# Designing a minibinder for a phosphotransferase IIA domain

The target was the phosphotransferase system mannitol/fructose-specific IIA domain from Vibrionales.

Target sequence: MITQLTNVNLINNNLQANNKKELFEELAGMLFENNRISSKEAFLADIEIRESQSITSMDGIAYPHSKSKAVTEPAIAVGVKREGIEYGDEDGINPTVFFMIASPDNKGGIEL

Starting binder: EEEEEEEEGMSEEVRIMIEMMDALLDYIERLLFEVMGNEEDPEDRERIRRIFERARRRFRRRIAGHEDRDIFEDFMDILEN

This is the structural model for those sequences.
């Protein structure tokens, strides 16, 4: 159910991050504090790998996401930085709304 | 035009993906406004509303065009489970 993926405790309307790295750390921290990931460091490493494949922003939003073995409960952390954060996108639009999407890595025998 | 419509003709699977993504974005937007509360500047609320309206249109277009499939498949997996 959608209501299980996120709630007011996974939403921060006043992010303190000033760059992309701090943004990932702040959002992953919310997931960790809400017991959605077992390790911030492991999850962030997977996020960085996925982001290196393509930049996850579009028209003022960003959606850093990854399947990760660190994810214990699927979840979405949402944040707002009204000033925008440089994200590396060539559009020149710094995103101000962010959805960090934590997806479990299929433990049931999906190949590596 | 007609050929593009046939290619963009929505399969039931695509339609379901779009409907579920719209519901997710609508839910997140409502939660965000709840967290912002009445103290927030009305212009900030309107800016956020416009961002979510744009997001719904762009995600719909990408889903219908079969772009960024890995993201939307992940979304659907977590939404359905």
């Amino acid at each position: 159910m959608i209501t299980q993926l996120t709630n007011v405790n996974l939403i921060n309307n006043n992010l303190q991050a000033n760059n992309k790295k701090e943004l990932f750390e702040e959002l992953a921290g919310m997931l960790f504090e809400n017991n959605r990931i077992s390790s911030k460091e492991a999850f962030l490493a997977d996020i960085e790998i996925r982001e290196s494949q393509s930049i996850t922003s579009m028209d003022g939003i960003a959606y850093p996401h990854s399947k990760s073995k660190a994810v214990t409960e699927p979840a979405i952390a949402v944040g707002v930085k009204r000033e925008g954060i440089e994200y590396g996108d060539e559009d020149g639009i710094n995103p101000t709304v962010f959805f960090m999407i934590a997806s479990p890595d299929n433990k049931g025998g999906i190949e590596l | 035009e007609e050929e593009e419509e046939e290619e963009e003709g929505m399969s039931e699977e695509v339609r379901i993906m779009i409907e579920m993504m719209d519901a997710l974005l609508d839910y997140i937007e409502r939660l965000l406004f709840e967290v912002m509360g009445n103290e927030e500047d009305p212009e900030d609320r309107e800016r956020i509303r416009r961002i979510f309206e744009r997001a719904r249109r762009r995600f719909r277009r990408r889903i219908a065009g079969h772009e960024d499939r890995d993201i939307f498949e992940d979304f659907m997996d977590i939404l359905e489970n």

All structures and binding outcomes here were predicted computationally, and none was measured in an assay.

## L24E+Y27F+F52Q

Against the starting design, our first reference, L24E+Y27F+F52Q severely compromised predicted affinity. The binder could no longer be placed reliably. L24 and F52 had covered the target's hydrophobic I76, V97 and F99, while Y27 had hydrogen-bonded to the backbone of target T6. Putting polar groups on that greasy surface and removing the tyrosine hydroxyl could each have contributed.

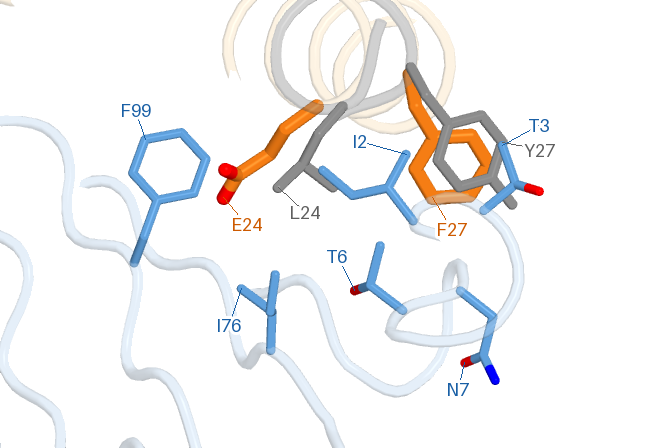
Y27F and L24E near target I2, T6 and I76, with old side chains gray, new ones orange and target residues blue. Dashes in these pictures mark polar contacts in a single prediction; some don't hold up in repeat predictions, and the text doesn't count them.

## E40Q+A55R

With E40Q+A55R, modelled binding was diminished. Neutralizing loop residue E40 removed its salt bridge to target R82. In helix 2, R55 gained a hydrogen bond to target Y63 and reached M58, but binder R58 and F59 lost contacts nearby. The long arginine may simply have displaced its neighbors.

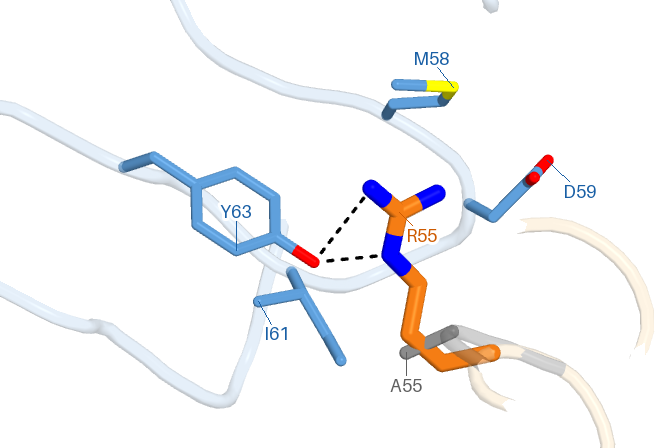
A55R beside target M58, I61 and Y63.

## D44E+D68Q

The predicted effect of D44E+D68Q was favorable, and this design became the reference. E44, in helix 2, kept the salt bridge to target R82, while loop residue 68 lost a marginal contact with target Y63. Binder R47 gained a hydrogen bond to target T96. Glutamate's extra reach may have let the helix settle differently, though neither change was tested alone.

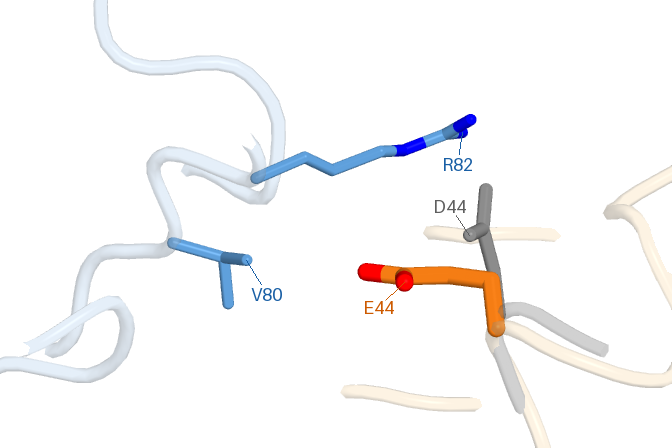
D44E with target V80 and R82.

## L31I+F59I

L31I+F59I was predicted to make the binder hold its target far less well. In helix 1, residue 31 traded target T6 for V8. In helix 2, I59 lost the phenylalanine's contact with target Y63. Isoleucine branches close to the backbone and cannot reach as far as an aromatic ring, so it may have fitted both sites poorly.

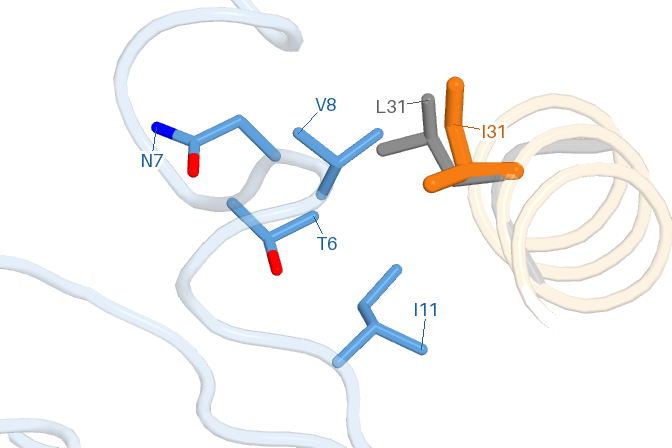
L31I among target T6, N7, V8 and I11.

## I28S+F75I

Predicted affinity fell sharply for I28S+F75I. Residue 28, in helix 1, moved from target V78 to F99, offering it only a small polar group. In helix 3, F75 had spanned target Y63, I76, F99 and I101, whereas I75 retained only I101. Shrinking both side chains together probably left this hydrophobic face underfilled.

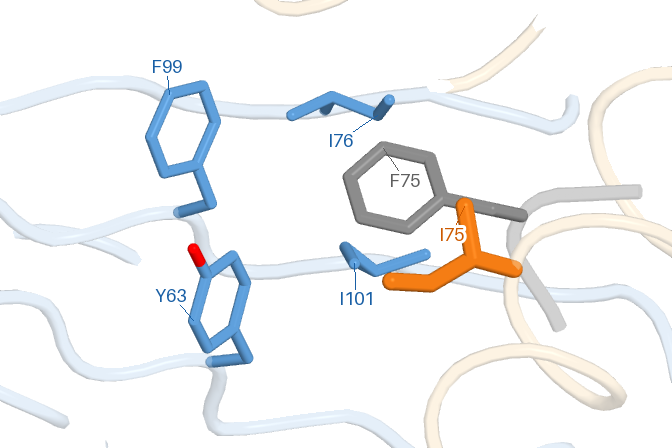
F75I with target Y63, I76, F99 and I101.

## Y27M+L32A+D74E

In the Y27M+L32A+D74E mutant, computed binding was greatly diminished, and no dependable binding arrangement emerged. Methionine could not reproduce Y27's hydrogen bond to the target backbone, and alanine offered little to replace L32 against target I11, N13 and V80. These helix 1 losses were plausible causes, but lengthening D74 beside target H65 could also have mattered.

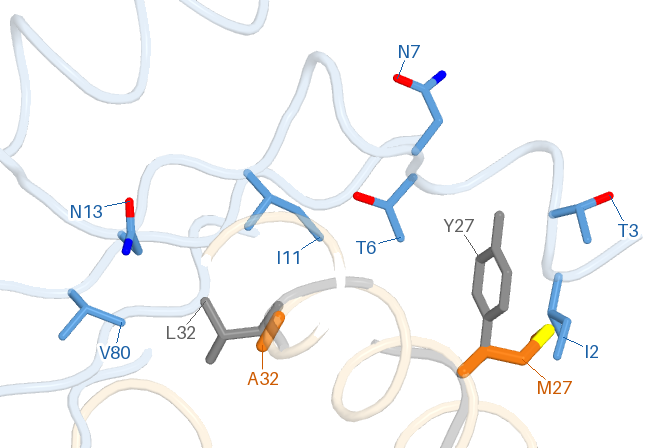
Y27M and L32A, laid onto the earlier design's pose, near target T6, I11, N13 and V80.

## A23G+E44R

A23G+E44R had a strongly unfavorable effect on predicted binding. R44 hydrogen-bonded to the backbone of target N13, but replaced the salt bridge to target R82 with neighboring positive charges. Residue 23 only grazed target I2 before and after, although glycine can destabilize a helix. Charge repulsion and a looser helix 1 were both possible explanations.

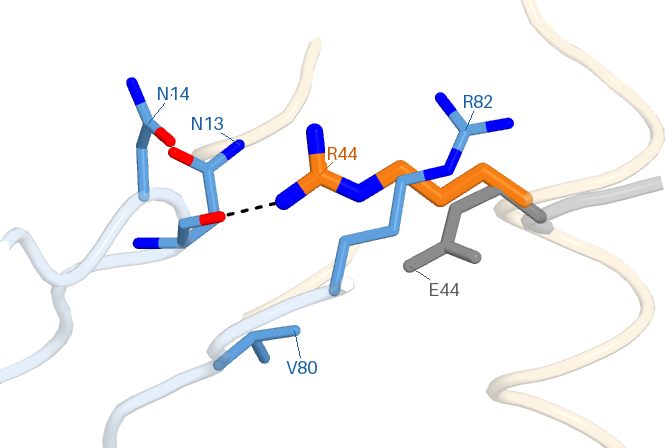
E44R near target N13 and R82.

## L24A+R47I+F75M

The binder was expected to bind much worse with L24A+R47I+F75M. A24 no longer reached target I76, I47 could not hydrogen-bond to target T96, and M75 kept only target I101 from the ring's former partners. Binder Y27 also lost its backbone hydrogen bond. With all three helices affected, no single change could be blamed.

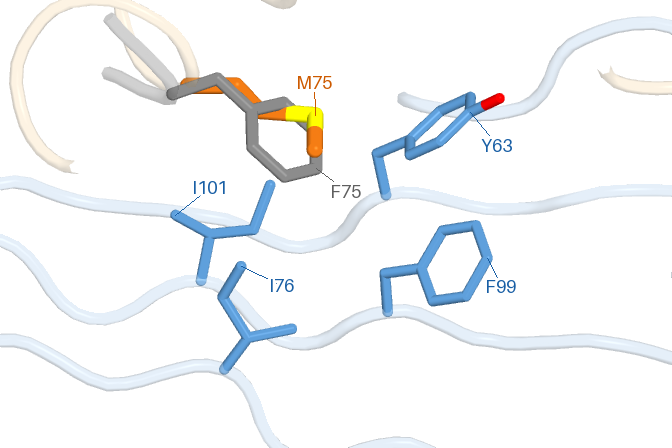
F75M with target Y63, I76, F99 and I101.

## Y27S+V35F

Y27S+V35F badly compromised modelled affinity. S27 retained target I2 but lost T3 and T6, including the hydrogen bond. F35 met the same target residues as valine had (V8, I11 and N13), yet the binder shifted, and its L24 and L31 lost contacts. Less bulk at one site and more at the other may have unseated helix 1.

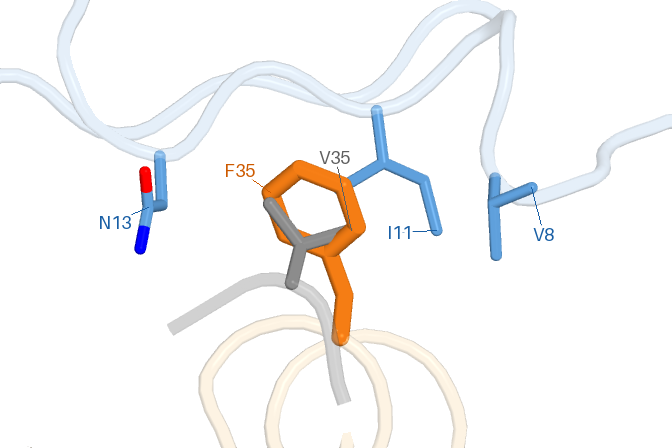
V35F against target V8, I11 and N13.

## F52Y+R54A

Predicted binding was much weaker for the F52Y+R54A mutant. Y52 still touched target F99, while A54 gave up a faint contact with target D59. Binder L25 lost target F99, and the bond from binder R47 to target T96 disappeared. A hydroxyl in hydrophobic surroundings may have been costly, as may removing a positive charge near an aspartate.

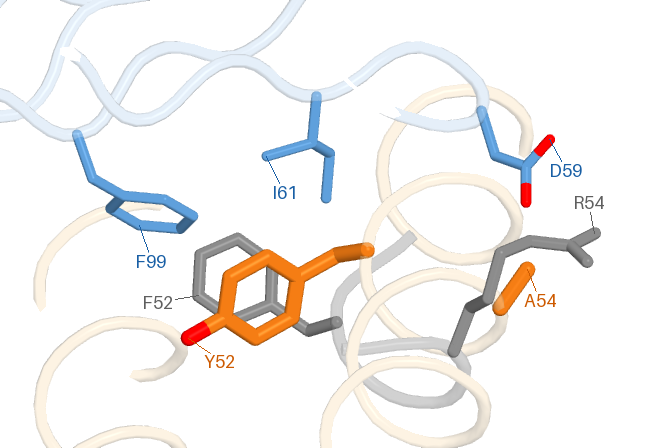
F52Y and R54A near target D59, I61 and F99.

## F33L+D74M+F75L

F33L+D74M+F75L proved favorable for computed binding and became the reference. D74 had touched only target H65, whereas M74 lay along H65, S66, K67, I101 and S103. A flexible, uncharged chain seemed to suit that stretch of strand. L75 kept only target I101, as I75 and M75 had, so the ring was dispensable in this combination, perhaps because M74 compensated. Residue 33 stayed off the interface, and binder Q68 gained a hydrogen bond to target Y63.

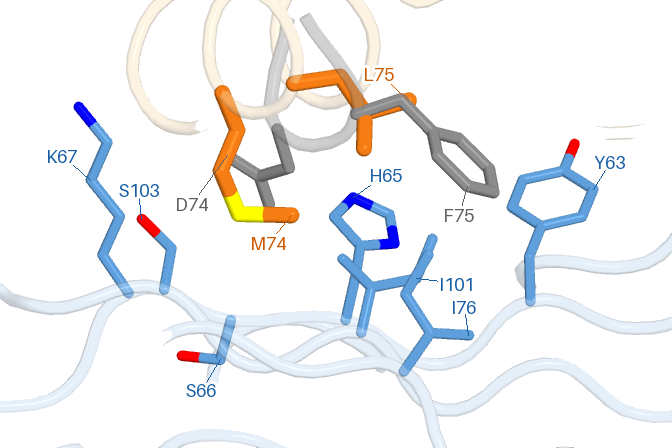
D74M and F75L with target H65, S66, K67, I101 and S103.

## I28M+V35L

I28M+V35L made the binder far weaker in the prediction. M28 kept isoleucine's target partners, I76, V78 and F99, while L35 lost target V8. Both changes were hydrophobic swaps, and so small a difference in contacts did not explain so large a drop.

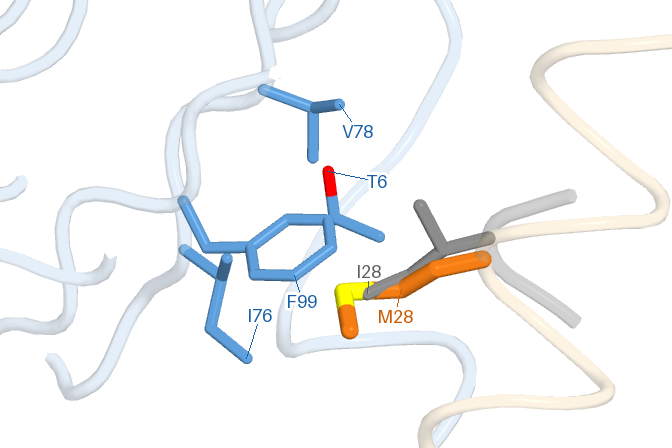
I28M with target I76, V78 and F99.

## I28L+L79N

Predicted affinity was essentially unaltered by I28L+L79N, so the reference stayed. L28 kept target F99 and exchanged I76 and V78 for T6. N79, late in helix 3, kept target I2 but lost L5. Binder Y27 moved its hydrogen bond from the backbone of target T6 to that of T3, suggesting some room for local adjustment.

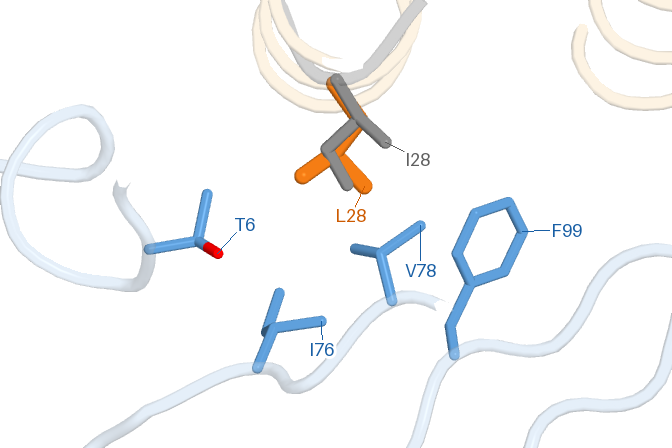
I28L with target T6, I76, V78 and F99.

## R47H+I71R

With R47H+I71R, modelled binding dropped steeply. The shorter H47 lost the hydrogen bond to target T96. In helix 3, R71 hydrogen-bonded to target Y63 but left H65 and I101. Meanwhile, binder Q68 lost its own bond to Y63, and binder D70 its salt bridge to target R50. The new arginine may have disrupted more than it added.

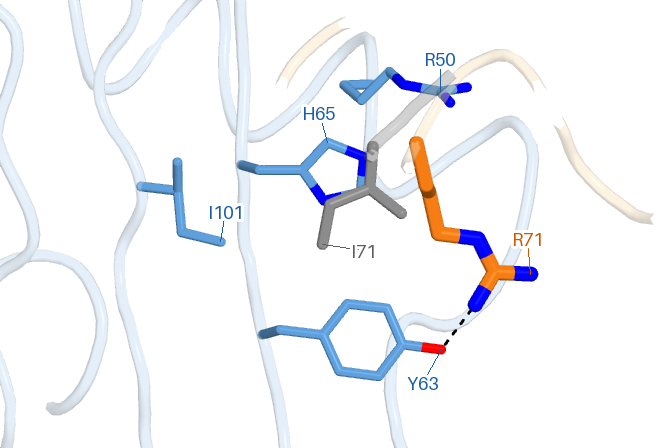
I71R near target R50, Y63, H65 and I101.

## D41E+I71M

The effect of D41E+I71M on predicted binding was about neutral, and neither change was kept. Loop residue E41 preserved the salt bridge to target R82, and M71 preserved contact with target Y63, H65 and I101. Both sites apparently tolerated a longer side chain of similar chemistry.

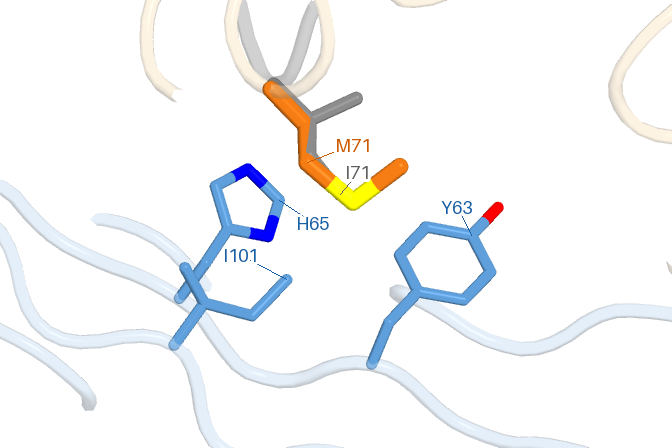
I71M with target Y63, H65 and I101.

## I71L+I78M

I71L+I78M was predicted to make the binder bind better, and it became the reference. L71 stayed against target Y63 and H65 but let go of I101. M78 kept target L5, P74 and S103 and extended to A75, I101 and A102. As at binder position 74, methionine's reach offered a likely explanation, though its contribution was not isolated.

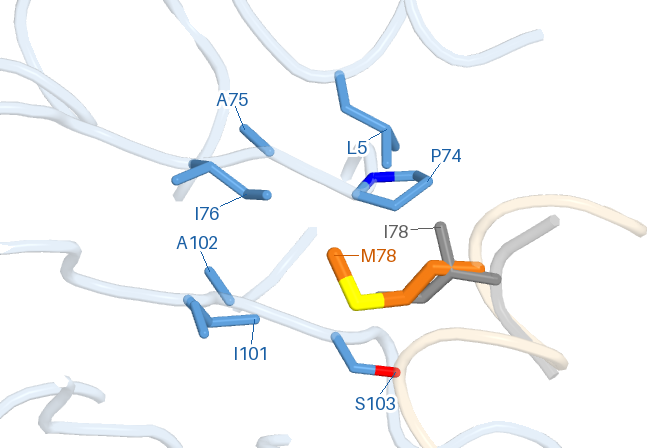
I78M among target L5, P74, A75, I101, A102 and S103.

## E6V+R15K

E6V+R15K left computed affinity about where it was and was not carried forward. Both helix 1 positions lay away from the target before and after. Binder D77 lost a salt bridge to target K107 at no evident cost, suggesting that this pairing mattered little.

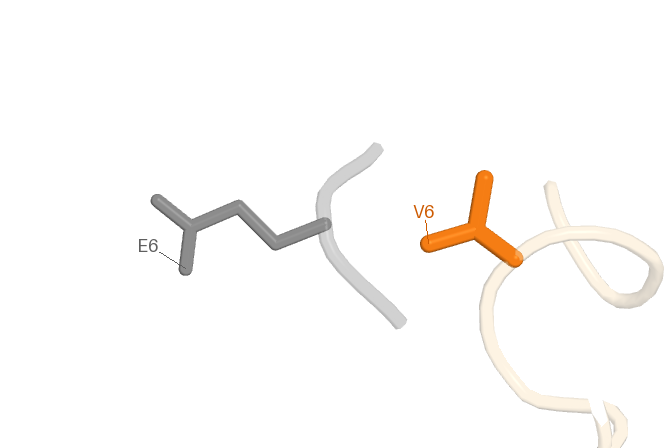
E6V, with the old binder laid onto the new pose and no target residue close enough to draw.

## R54F+L71Y+L75V

The R54F+L71Y+L75V mutant showed diminished predicted binding. Y71 added target I101 to its contacts, but the short V75 no longer reached the target. F54 remained beside target D59 without a complementary charge, and binder R58 stopped lying against that aspartate. Either the gap at position 75 or the lost charge could have outweighed the added contact.

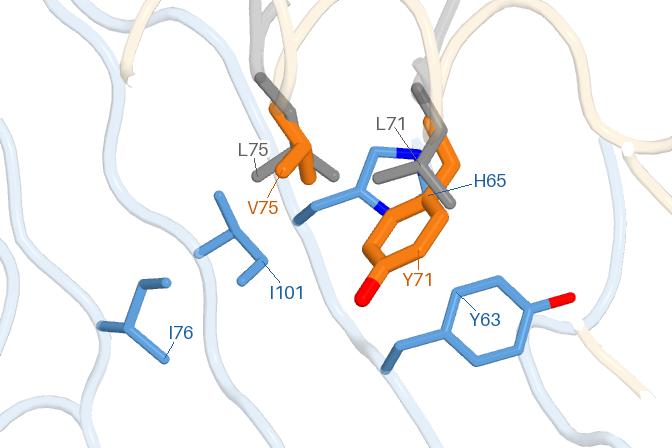
L71Y and L75V near target Y63, H65 and I101.

## L32I+F52W

L32I+F52W was unfavorable for modelled binding. I32 made a backbone hydrogen bond with target N13 but lost V80. W52 still met target V97 and F99, while binder I28 lost F99. The larger ring may have crowded a surface shared by helices 1 and 2.

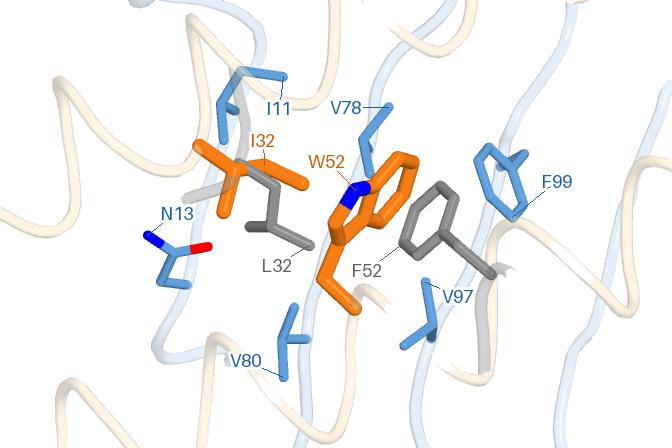
L32I and F52W near target N13, V80, V97 and F99.

## The resulting binder

The best design carried F33L+D44E+D68Q+I71L+D74M+F75L+I78M. It was predicted to bind far better than the start, with a confidently modelled interface.

Final binder: EEEEEEEEGMSEEVRIMIEMMDALLDYIERLLLEVMGNEEDPEERERIRRIFERARRRFRRRIAGHEQRDLFEMLMDMLEN

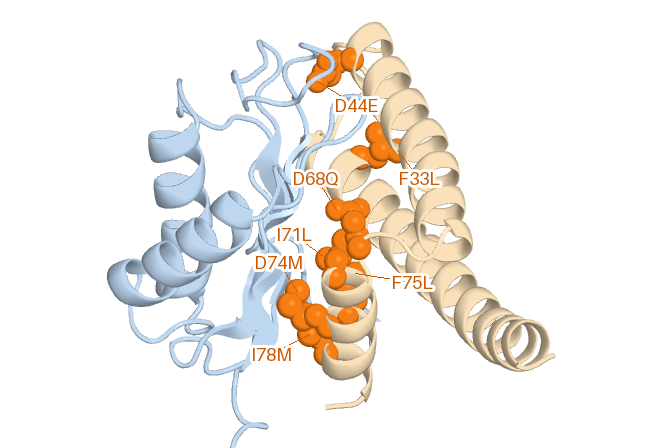
The whole complex, with the target pale blue, the binder pale orange and side chains changed from the start as orange spheres.

## What this target wants

The predictions favor a closely fitted hydrophobic center: binder L24, I28, L32, I48, I51 and F52 over target I76, V78, V80, V97 and F99. Near the target's N-terminus, they favor Y27 with its backbone hydrogen bond, alongside L31 and a compact V35. Binder F59 covers target M58, I61 and Y63.

On helix 3, they favor methionines at 74 and 78, reaching along the target's strands around H65 and I101, and medium-sized aliphatic residues at 71 and 75. Around the edge, they favor acidic binder residues at 41 and 44 facing target R82, and R47 reaching target T96.

The changes to avoid, according to the predictions, are small or polar side chains in the hydrophobic center, replacements for Y27 or F52, extra bulk at 35, and arginine at 44 or 71. Because changes always came in groups, these preferences for individual positions remain inferences.